# Tuning a nanobody against a MIP18 family-like protein

The target is a MIP18 family-like domain-containing protein from Balneolaceae, or possibly one domain of it. The site is a largely acidic surface where a helix, a strand and nearby loops meet. Every structure and binding effect described here is predicted by computation, not measured.

Target sequence: MDSTPIDRRTIVRQLRDVIDPELGVNIVDLGLVYNILIGDDKVVLEYTVTTPGCPMRRYLQQEIEKALESIEEIDNYEAKIVWEPEWNVDMIKDDVEFFAHPPPQQRV

Starting nanobody: QLQLVESGGGLVQAGGSMRLSCAASGSVIIKAMGWHRQAPGKQRELVAAIRGDSTYYDDSVKGRFTISRDNTKNTVYLQMNSLKVEDTAVYYCARIRVRTGEPDYWGQGTQVTVSS

Structure prediction before any mutation:
Amino acid sequence: MDSTPIDRRTIVRQLRDVIDPELGVNIVDLGLVYNILIGDDKVVLEYTVTTPGCPMRRYLQQEIEKALESIEEIDNYEAKIVWEPEWNVDMIKDDVEFFAHPPPQQRV
Amino acid sequence: QLQLVESGGGLVQAGGSMRLSCAASGSVIIKAMGWHRQAPGKQRELVAAIRGDSTYYDDSVKGRFTISRDNTKNTVYLQMNSLKVEDTAVYYCARIRVRTGEPDYWGQGTQVTVSS
């Protein structure tokens, strides 16, 4: 099988171009990216929003999809919103912890 | 697993129009998809492809066929206008590997027959 492994850092770099429309900061620095689950030719991104009722959710989803579309190593992708843990402003001050395979856990 | 299902084929008179659909299973978005066709006695050939906003068309269909996608329905379309008898073939959709340009998952195919 002739495939180049997908580099998580490449995905994170592209996601830094995705700006949250409510706060004007990229979604990585805001702590909105919870997990990047990397398969052989597939990426599942788990992300959240700053406000559960955000009217710009569809816009953000589209911008995330554009970022994943631009990464040549990805053949299939899914960007899905998750609600656990609930986002809060303290996540902006801390680095977002990325897990390559398991979904985000409330406390591991 | 990824599954691709074509629909929309059938019989049409020359000069007519037809729209093919290719639905992909699950919630994943496939970045690059193509429509291929195989006429009797010929090899399967790429007719049109789409990756994001970029499209490709074989010269024999350029200006007559339009490929498009709807990610909310996880579906790729081929709008075929001004059909000719030589467009008669089994049409297949396929995922195209972005890095190699090679198809690696195929649908079952749908017959398009253009009568004079």
């Amino acid at each position: 099988m002739d495939s180049t492994p997908i580099d998580r850092r490449t995905i994170v770099r592209q996601l830094r171009d995705v700006i949250d429309p409510e706060l004007g900061v990229n979604i990585v620095d805001l702590g909105l990216v919870y997990n990047i689950l990397i398969g052989d030719d597939k990426v599942v991104l788990e992300y959240t929003v700053t406000t559960p009722g955000c009217p710009m959710r569809r816009y953000l989803q589209q911008e995330i999809e554009k970022a994943l579309e631009s990464i040549e190593e990805i053949d299939n992708y899914e960007a899905k919103i998750v609600w656990e843990p609930e986002w809060n402003v303290d996540m902006i001050k801390d680095d977002v912890e990325f897990f390559a395979h398991p979904p985000p856990q409330q406390r591991v | 697993q990824l599954q691709l299902v074509e629909s929309g084929g059938g019989l049409v008179q020359a000069g007519g129009s037809m729209r093919l659909s290719c639905a992909a299973s699950g919630s994943v978005i496939i970045k690059a998809m193509g429509w291929h066709r195989q006429a009797p006695g010929k090899q399967r050939e790429l007719v049109a492809a789409i990756r994001g906003d970029s499209t490709y068309y074989d010269d024999s269909v350029k200006g007559r066929f339009t490929i498009s996608r709807d990610n909310t329905k996880n579906t790729v379309y081929l709008q075929m206008n001004s059909l000719k008898v030589e467009d008669t073939a089994v049409y297949y959709c396929a995922r195209i590997r972005v890095r190699t340009g090679e198809p690696d998952y195929w649908g079952q195919g749908t017959q398009v027959t253009v009568s004079s």

Numbering runs sequentially along each chain, without an antibody scheme. At the start, the binder's first binding loop, CDR1, lies along target residues N76, Y77 and E78, and its K31 hydrogen-bonds to the target backbone at E69, I71 and I74. Binder residues R69, R95 and R97 form salt bridges with target E69, D41 and D75, respectively. Every substitution is in the binder, and each design is built on and compared with the best so far, called the working design.

1. Are R97T and R99Y tolerated without loss of affinity? No, predicted affinity falls, and the starting design stays. In CDR3, R97 forms a salt bridge with target D75, while R99 hydrogen-bonds to target T4 and rests against E73. Losing two positive charges beside an acidic loop may be the problem, but the variant cannot be placed reliably, so its contacts are unknown.

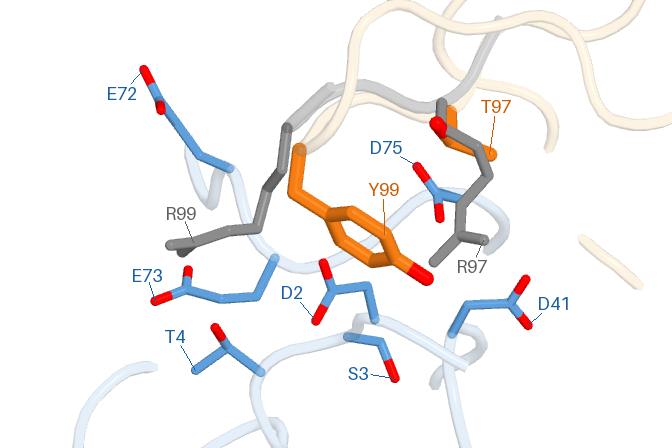
R97T and R99Y laid onto the earlier pose near target T4, E73 and D75, with old side chains gray, new ones orange and target residues blue. Here and below, any dashes link polar atoms that lie close in one sampled model; the text follows the consensus of the predictions, so the two can differ.

2. Is the variant with M33R and G52S worth pursuing? Yes, it is predicted to bind far better and becomes the working design. In CDR2, G52 reaches target E69 through its backbone, whereas serine offers a side-chain hydrogen bond and some packing. Position 33 in CDR1 has no lasting target contact before or after, and binder R95 loses its hydrogen bond to target N76. Serine offers the visible explanation, though neither substitution is tested alone.

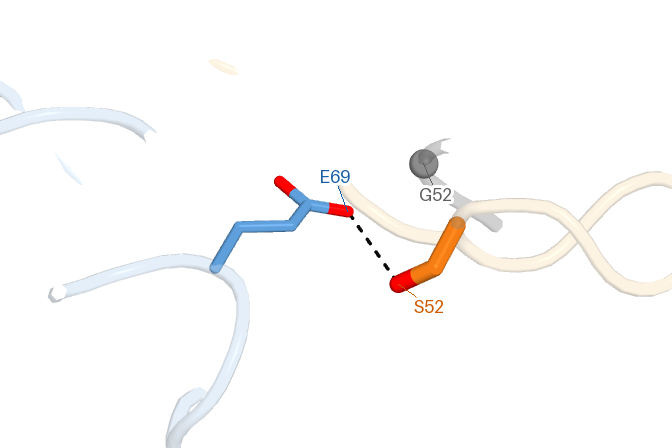
G52S beside target E69.

3. What should R97N and E102R do to binding strength, if anything? They are predicted to strengthen it, and both join the working design. Asparagine gives up the salt bridge to target D75, and binder V98 loses its backbone hydrogen bond to that residue. Position 102, also in CDR3, stays out of steady contact. These contacts don't explain the gain, though a more positive loop may suit the acidic target.

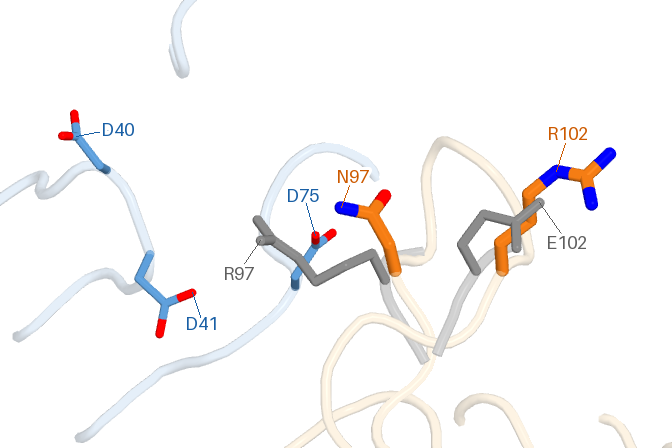
R97N and E102R with target D40, D41 and D75.

4. Are S27H and V28K a gain-of-affinity pair? No, computed affinity drops sharply, and both are discarded. In CDR1, S27 hydrogen-bonds to target E78, and V28 nestles against target K42, N76 and E78. Histidine may crowd the site and lysine may repel K42, but the variant yields no trustworthy bound structure for checking either idea.

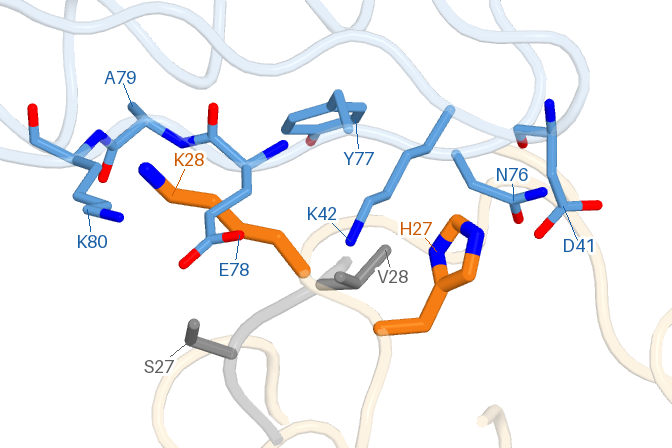
S27H and V28K laid onto the earlier pose near target K42, N76 and E78.

5. What do V28A and R51Q mean for target engagement? Much weaker engagement is predicted, so the working design stands. Alanine only grazes the target surface that valine covers, and binder S27 stops packing against target E78. In CDR2, glutamine loses the salt bridge from R51 to target E72. Lost packing, lost charge or both could be responsible.

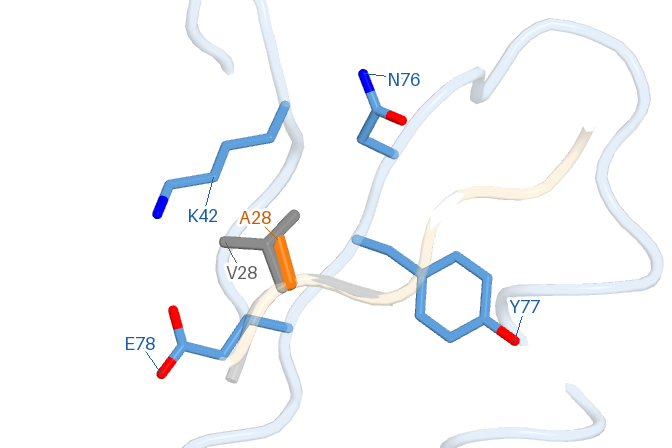
V28A with target K42, N76, Y77 and E78.

6. Can the binder take V28F and V98R without losing affinity? Yes, predicted affinity is about the same, though neither is carried forward. Phenylalanine keeps contact with target K42 and E78 and trades N76 for V44. In CDR3, valine merely leans on target D75, while arginine adds salt bridges to D2 and D75 and contact with E73. The extra contacts bring no net benefit in this pair.

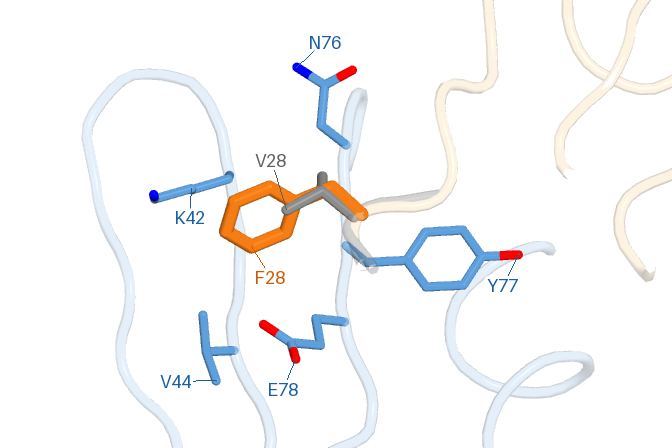
V28F with target K42, V44, N76 and E78.

7. Is the R51S variant worth pursuing for binding? No, it is predicted to bind far worse and is dropped. Short, neutral serine loses the salt bridge to target E72, and the return of binder V98's backbone hydrogen bond to target D75 does not make up for it. This lone substitution suggests that the reach and charge of R51 matter greatly.

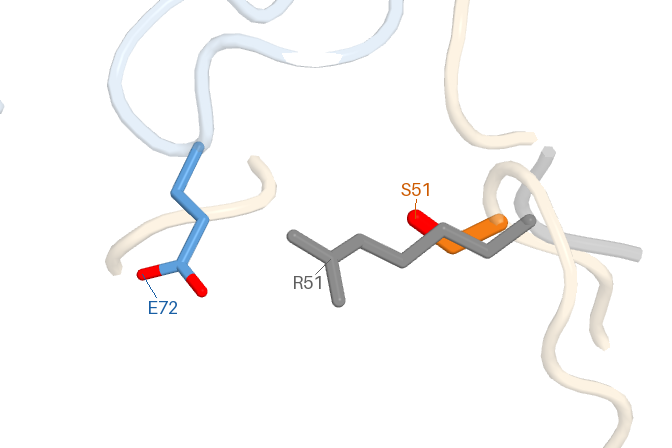
R51S beside target E72.

8. How would you expect I29V to affect binding? The prediction is weaker binding, so isoleucine stays. This CDR1 residue lies against target E65 and Y77, spanning helix and strand. Valine, one carbon smaller, keeps the packing and backbone hydrogen bond with Y77 but misses E65, and binder V28 loses touch with target N76. The extra reach appears useful.

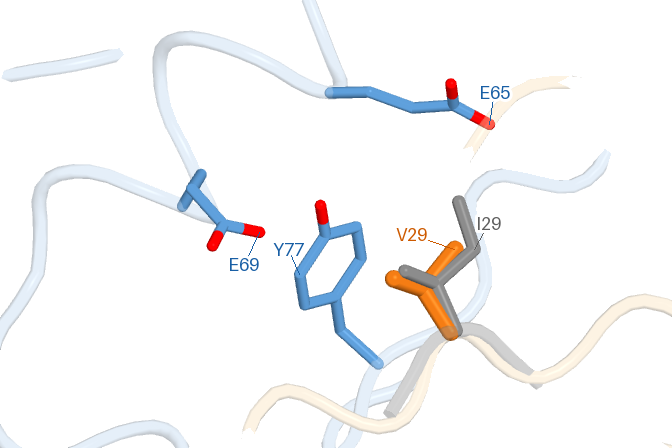
I29V with target E65, E69 and Y77.

9. Do I29N and I30V together raise affinity? No, modelled affinity is greatly reduced, and neither is kept. I29 sits on target E65 and Y77, whereas its neighbor I30 only brushes target D75 and N76. Small, polar asparagine could spoil the packing, but the substitutions come together and the variant's placement is too uncertain to tell.

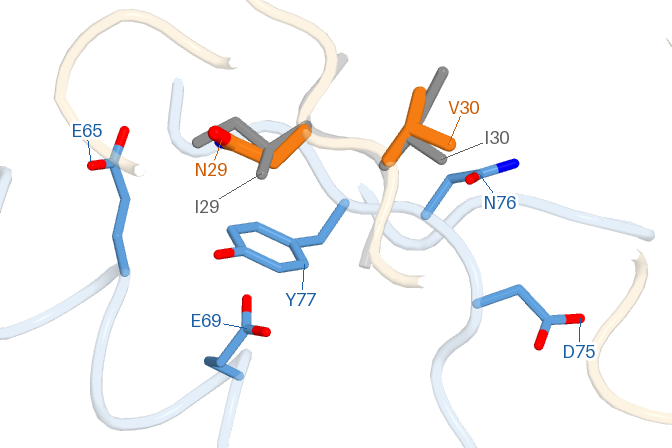
I29N and I30V with target E65, D75, N76 and Y77.

10. What is the consequence of V98H for target engagement? Stronger engagement is predicted, and H98 enters the working design. Histidine preserves valine's packing against target D75 and adds a hydrogen bond to target E72, while its backbone bonds to D75. A ring that can both pack and donate a hydrogen bond seems well matched to this acidic loop.

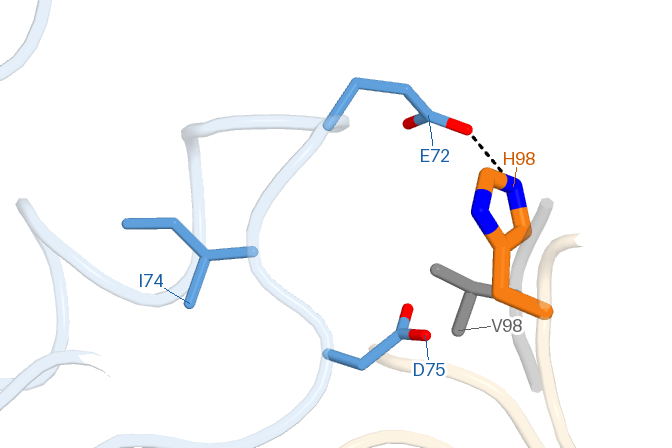
V98H with target E72, I74 and D75.

11. Are R51K and R99Y tolerated? No, much of the predicted affinity is lost, and both arginines stay. R51 now forms salt bridges with target E72 and D75 and bonds to the E72 backbone, but lysine, lacking arginine's branched tip, hardly reaches E72. Tyrosine turns R99's packing against target S3 into glancing contacts, and binder I29 slips off target E65. This design cannot divide the blame.

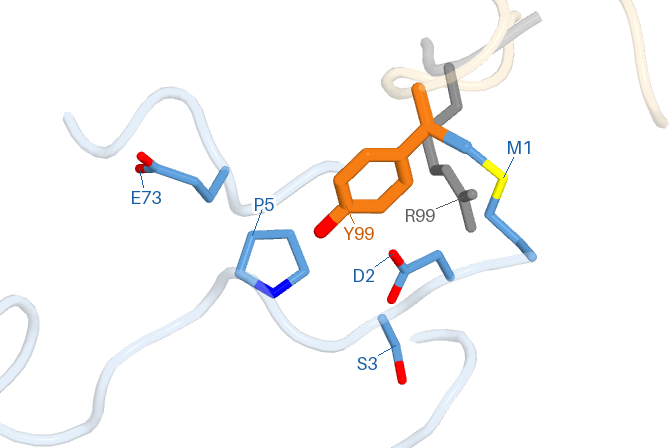
R99Y with target D2, S3 and E73.

12. Is D53T worth pursuing? Not for binding, which is predicted to be about the same, so the working design keeps aspartate. Neither side chain at this CDR2 position holds a steady contact with the target, which fits the neutral result. Removing a negative charge evidently does not guarantee a gain against an acidic surface.

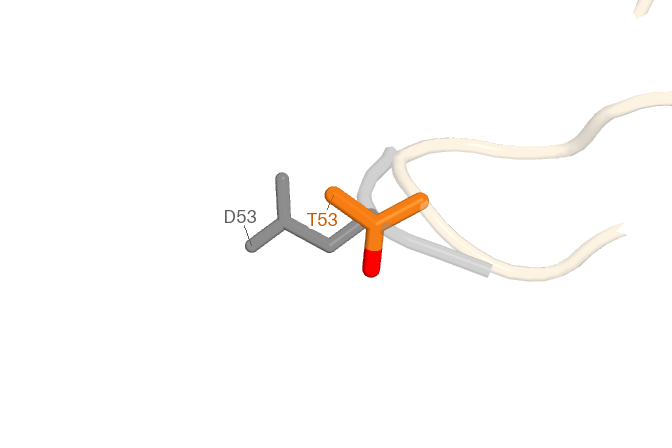
D53T, with no target residue near enough to be drawn.

13. What would R99Y alone do to binding strength? It is expected to weaken it greatly and is set aside. Arginine rests against target S3, tyrosine only skims it, and binder I29 again loses target E65. The visible changes are modest for so large an effect, so the lost charge may also matter. This substitution could account for design 11, leaving the cost of R51K unresolved.

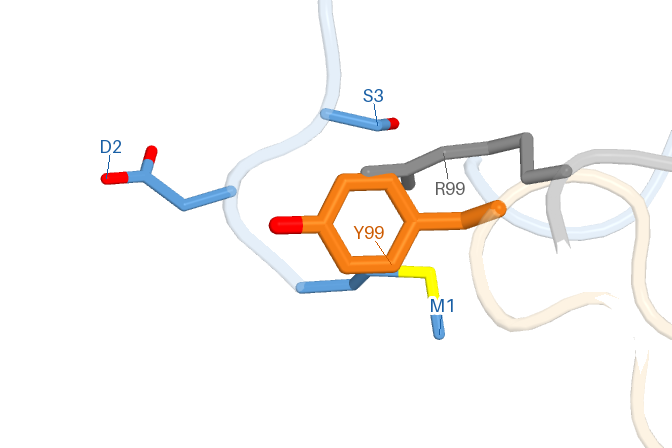
R99Y with target M1, D2 and S3.

14. Is S27I a gain-of-affinity substitution? No, it cuts predicted affinity steeply, and serine remains. Isoleucine still touches target E78 but has no hydroxyl to hydrogen-bond with its carboxylate. Binder I29 also parts from target E65. This position seems to need a small polar partner for E78 more than added bulk.

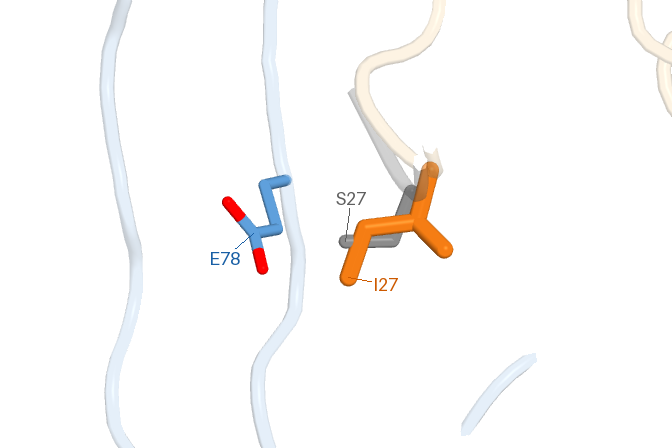
S27I beside target E78.

15. How do V28I and I29W change target engagement? Computed engagement is far weaker, and the pair is dropped. Isoleucine keeps target K42 but loses N76. Tryptophan retains the contacts with target E65 and Y77 and even adds a hydrogen bond to E65, yet binder K31 comes away from Y77. The combined bulk may disturb how CDR1 sits.

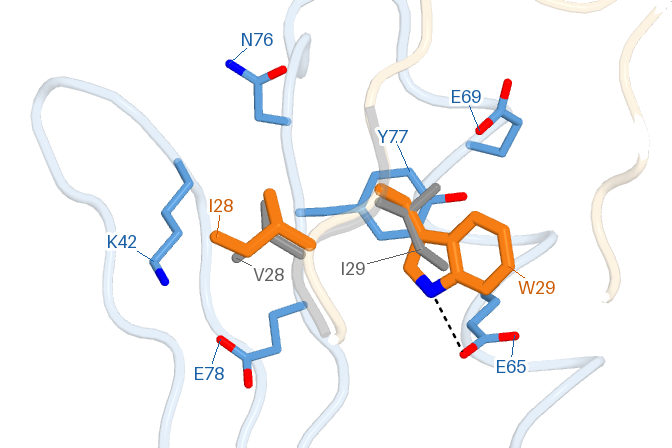
V28I and I29W with target K42, E65, N76 and Y77.

16. Does affinity survive D53G and H98V? No, a large loss is predicted, and the working design is unchanged. Valine still lies against target D75 but lacks H98's hydrogen bonds to E72 and D75, undoing design 10. Position 53 makes no steady contact either way, although glycine might add to the loss by loosening CDR2.

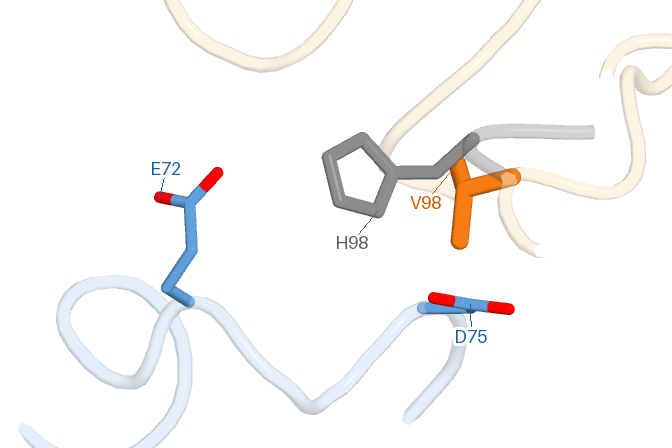
H98V with target E72 and D75.

17. Is the V28G variant worth taking further? No, it is modelled to bind far worse. With no side chain, glycine loses valine's packing against target K42 and N76. Binder S27 also loses its hydrogen bond to target E78, and binder K31 and R51 lose contacts with target D75. Binder H98 gains contacts with target E73 and D75, but they do not compensate. A side chain at 28 appears to steady the wider interface.

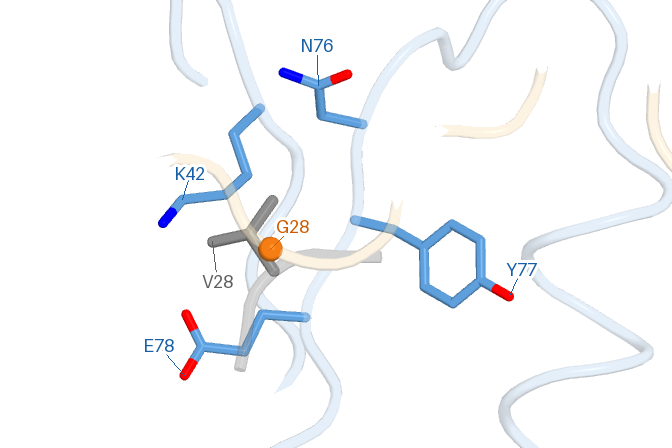
V28G with target K42, N76, Y77 and E78.

18. What should V28M and I29R do to binding, if anything? Essentially nothing, by prediction, so neither is adopted. Methionine covers target K42 and N76 as valine does. Arginine keeps isoleucine's packing and backbone bond while adding a salt bridge to target E65. Elsewhere, binder N71 gains a hydrogen bond to target Y77, and binder H98 loses its backbone bond to target D75. Long, flexible side chains seem to fit here, at least as a pair.

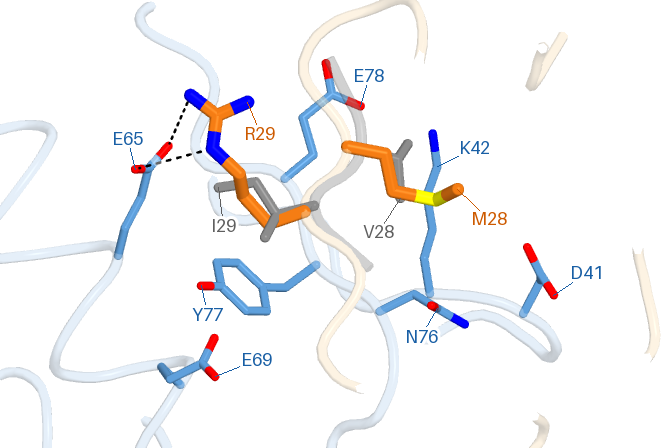
V28M and I29R with target K42, E65, N76 and Y77.

19. What follows from R51F and S52Y for target engagement? Far weaker engagement is predicted, and both are rejected. Phenylalanine loses arginine's bonds to target E72 and D75, while tyrosine only grazes target E69 and E72 in place of serine's hydrogen bond to E69. Binder I29 loses target E65 too. Given design 7, removing R51 may be enough, so tyrosine's own effect is unclear.

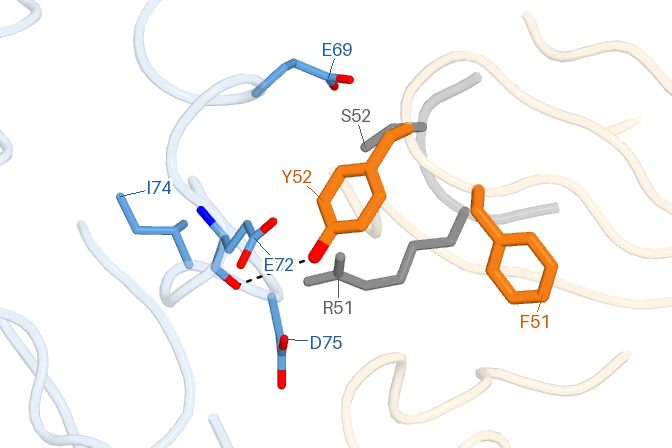
R51F and S52Y with target E69, E72 and D75.

The best overall is design 10, which carries M33R, G52S, R97N, V98H and E102R. It is predicted to bind far better than the starting nanobody, and its interface is modelled with confidence.

Final sequence: QLQLVESGGGLVQAGGSMRLSCAASGSVIIKARGWHRQAPGKQRELVAAIRSDSTYYDDSVKGRFTISRDNTKNTVYLQMNSLKVEDTAVYYCARINHRTGRPDYWGQGTQVTVSS

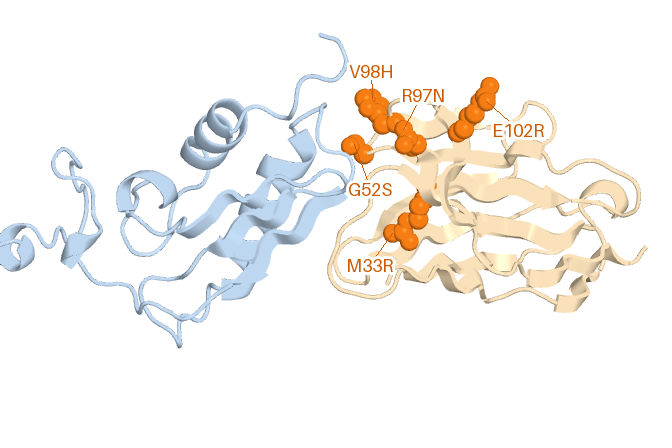
The whole final complex, with the target pale blue, the binder pale orange and side chains that differ from the start as orange spheres.

So what does this target want? Along its strand, the predictions favor a closely fitted CDR1. That means a small hydrogen-bond donor at binder position 27 for target E78, a nonpolar side chain at 28 against target K42 and N76, and enough length at 29 to span target E65 and Y77. Binder K31, R69 and R95 hold the target backbone, E69 and D41 in both the starting and final structures, though no substitution tests them.

Around the acidic helix end and loop, the predictions favor well-placed donors and positive charge: arginine at 51 for target E72 and D75, histidine at 98 for the same pair, and probably serine at 52 for target E69. They also prefer arginine to tyrosine at 99, near target S3. M33R, R97N and E102R arrive in improving pairs but make no steady contact, so their individual value is unknown.

The predictions argue against removing the side chain at 28, shortening 29, putting a bulky nonpolar residue at 27, or giving up R51 or R99. New salt bridges are no guarantee either, since designs 6 and 18 both add them and leave predicted binding about where it was.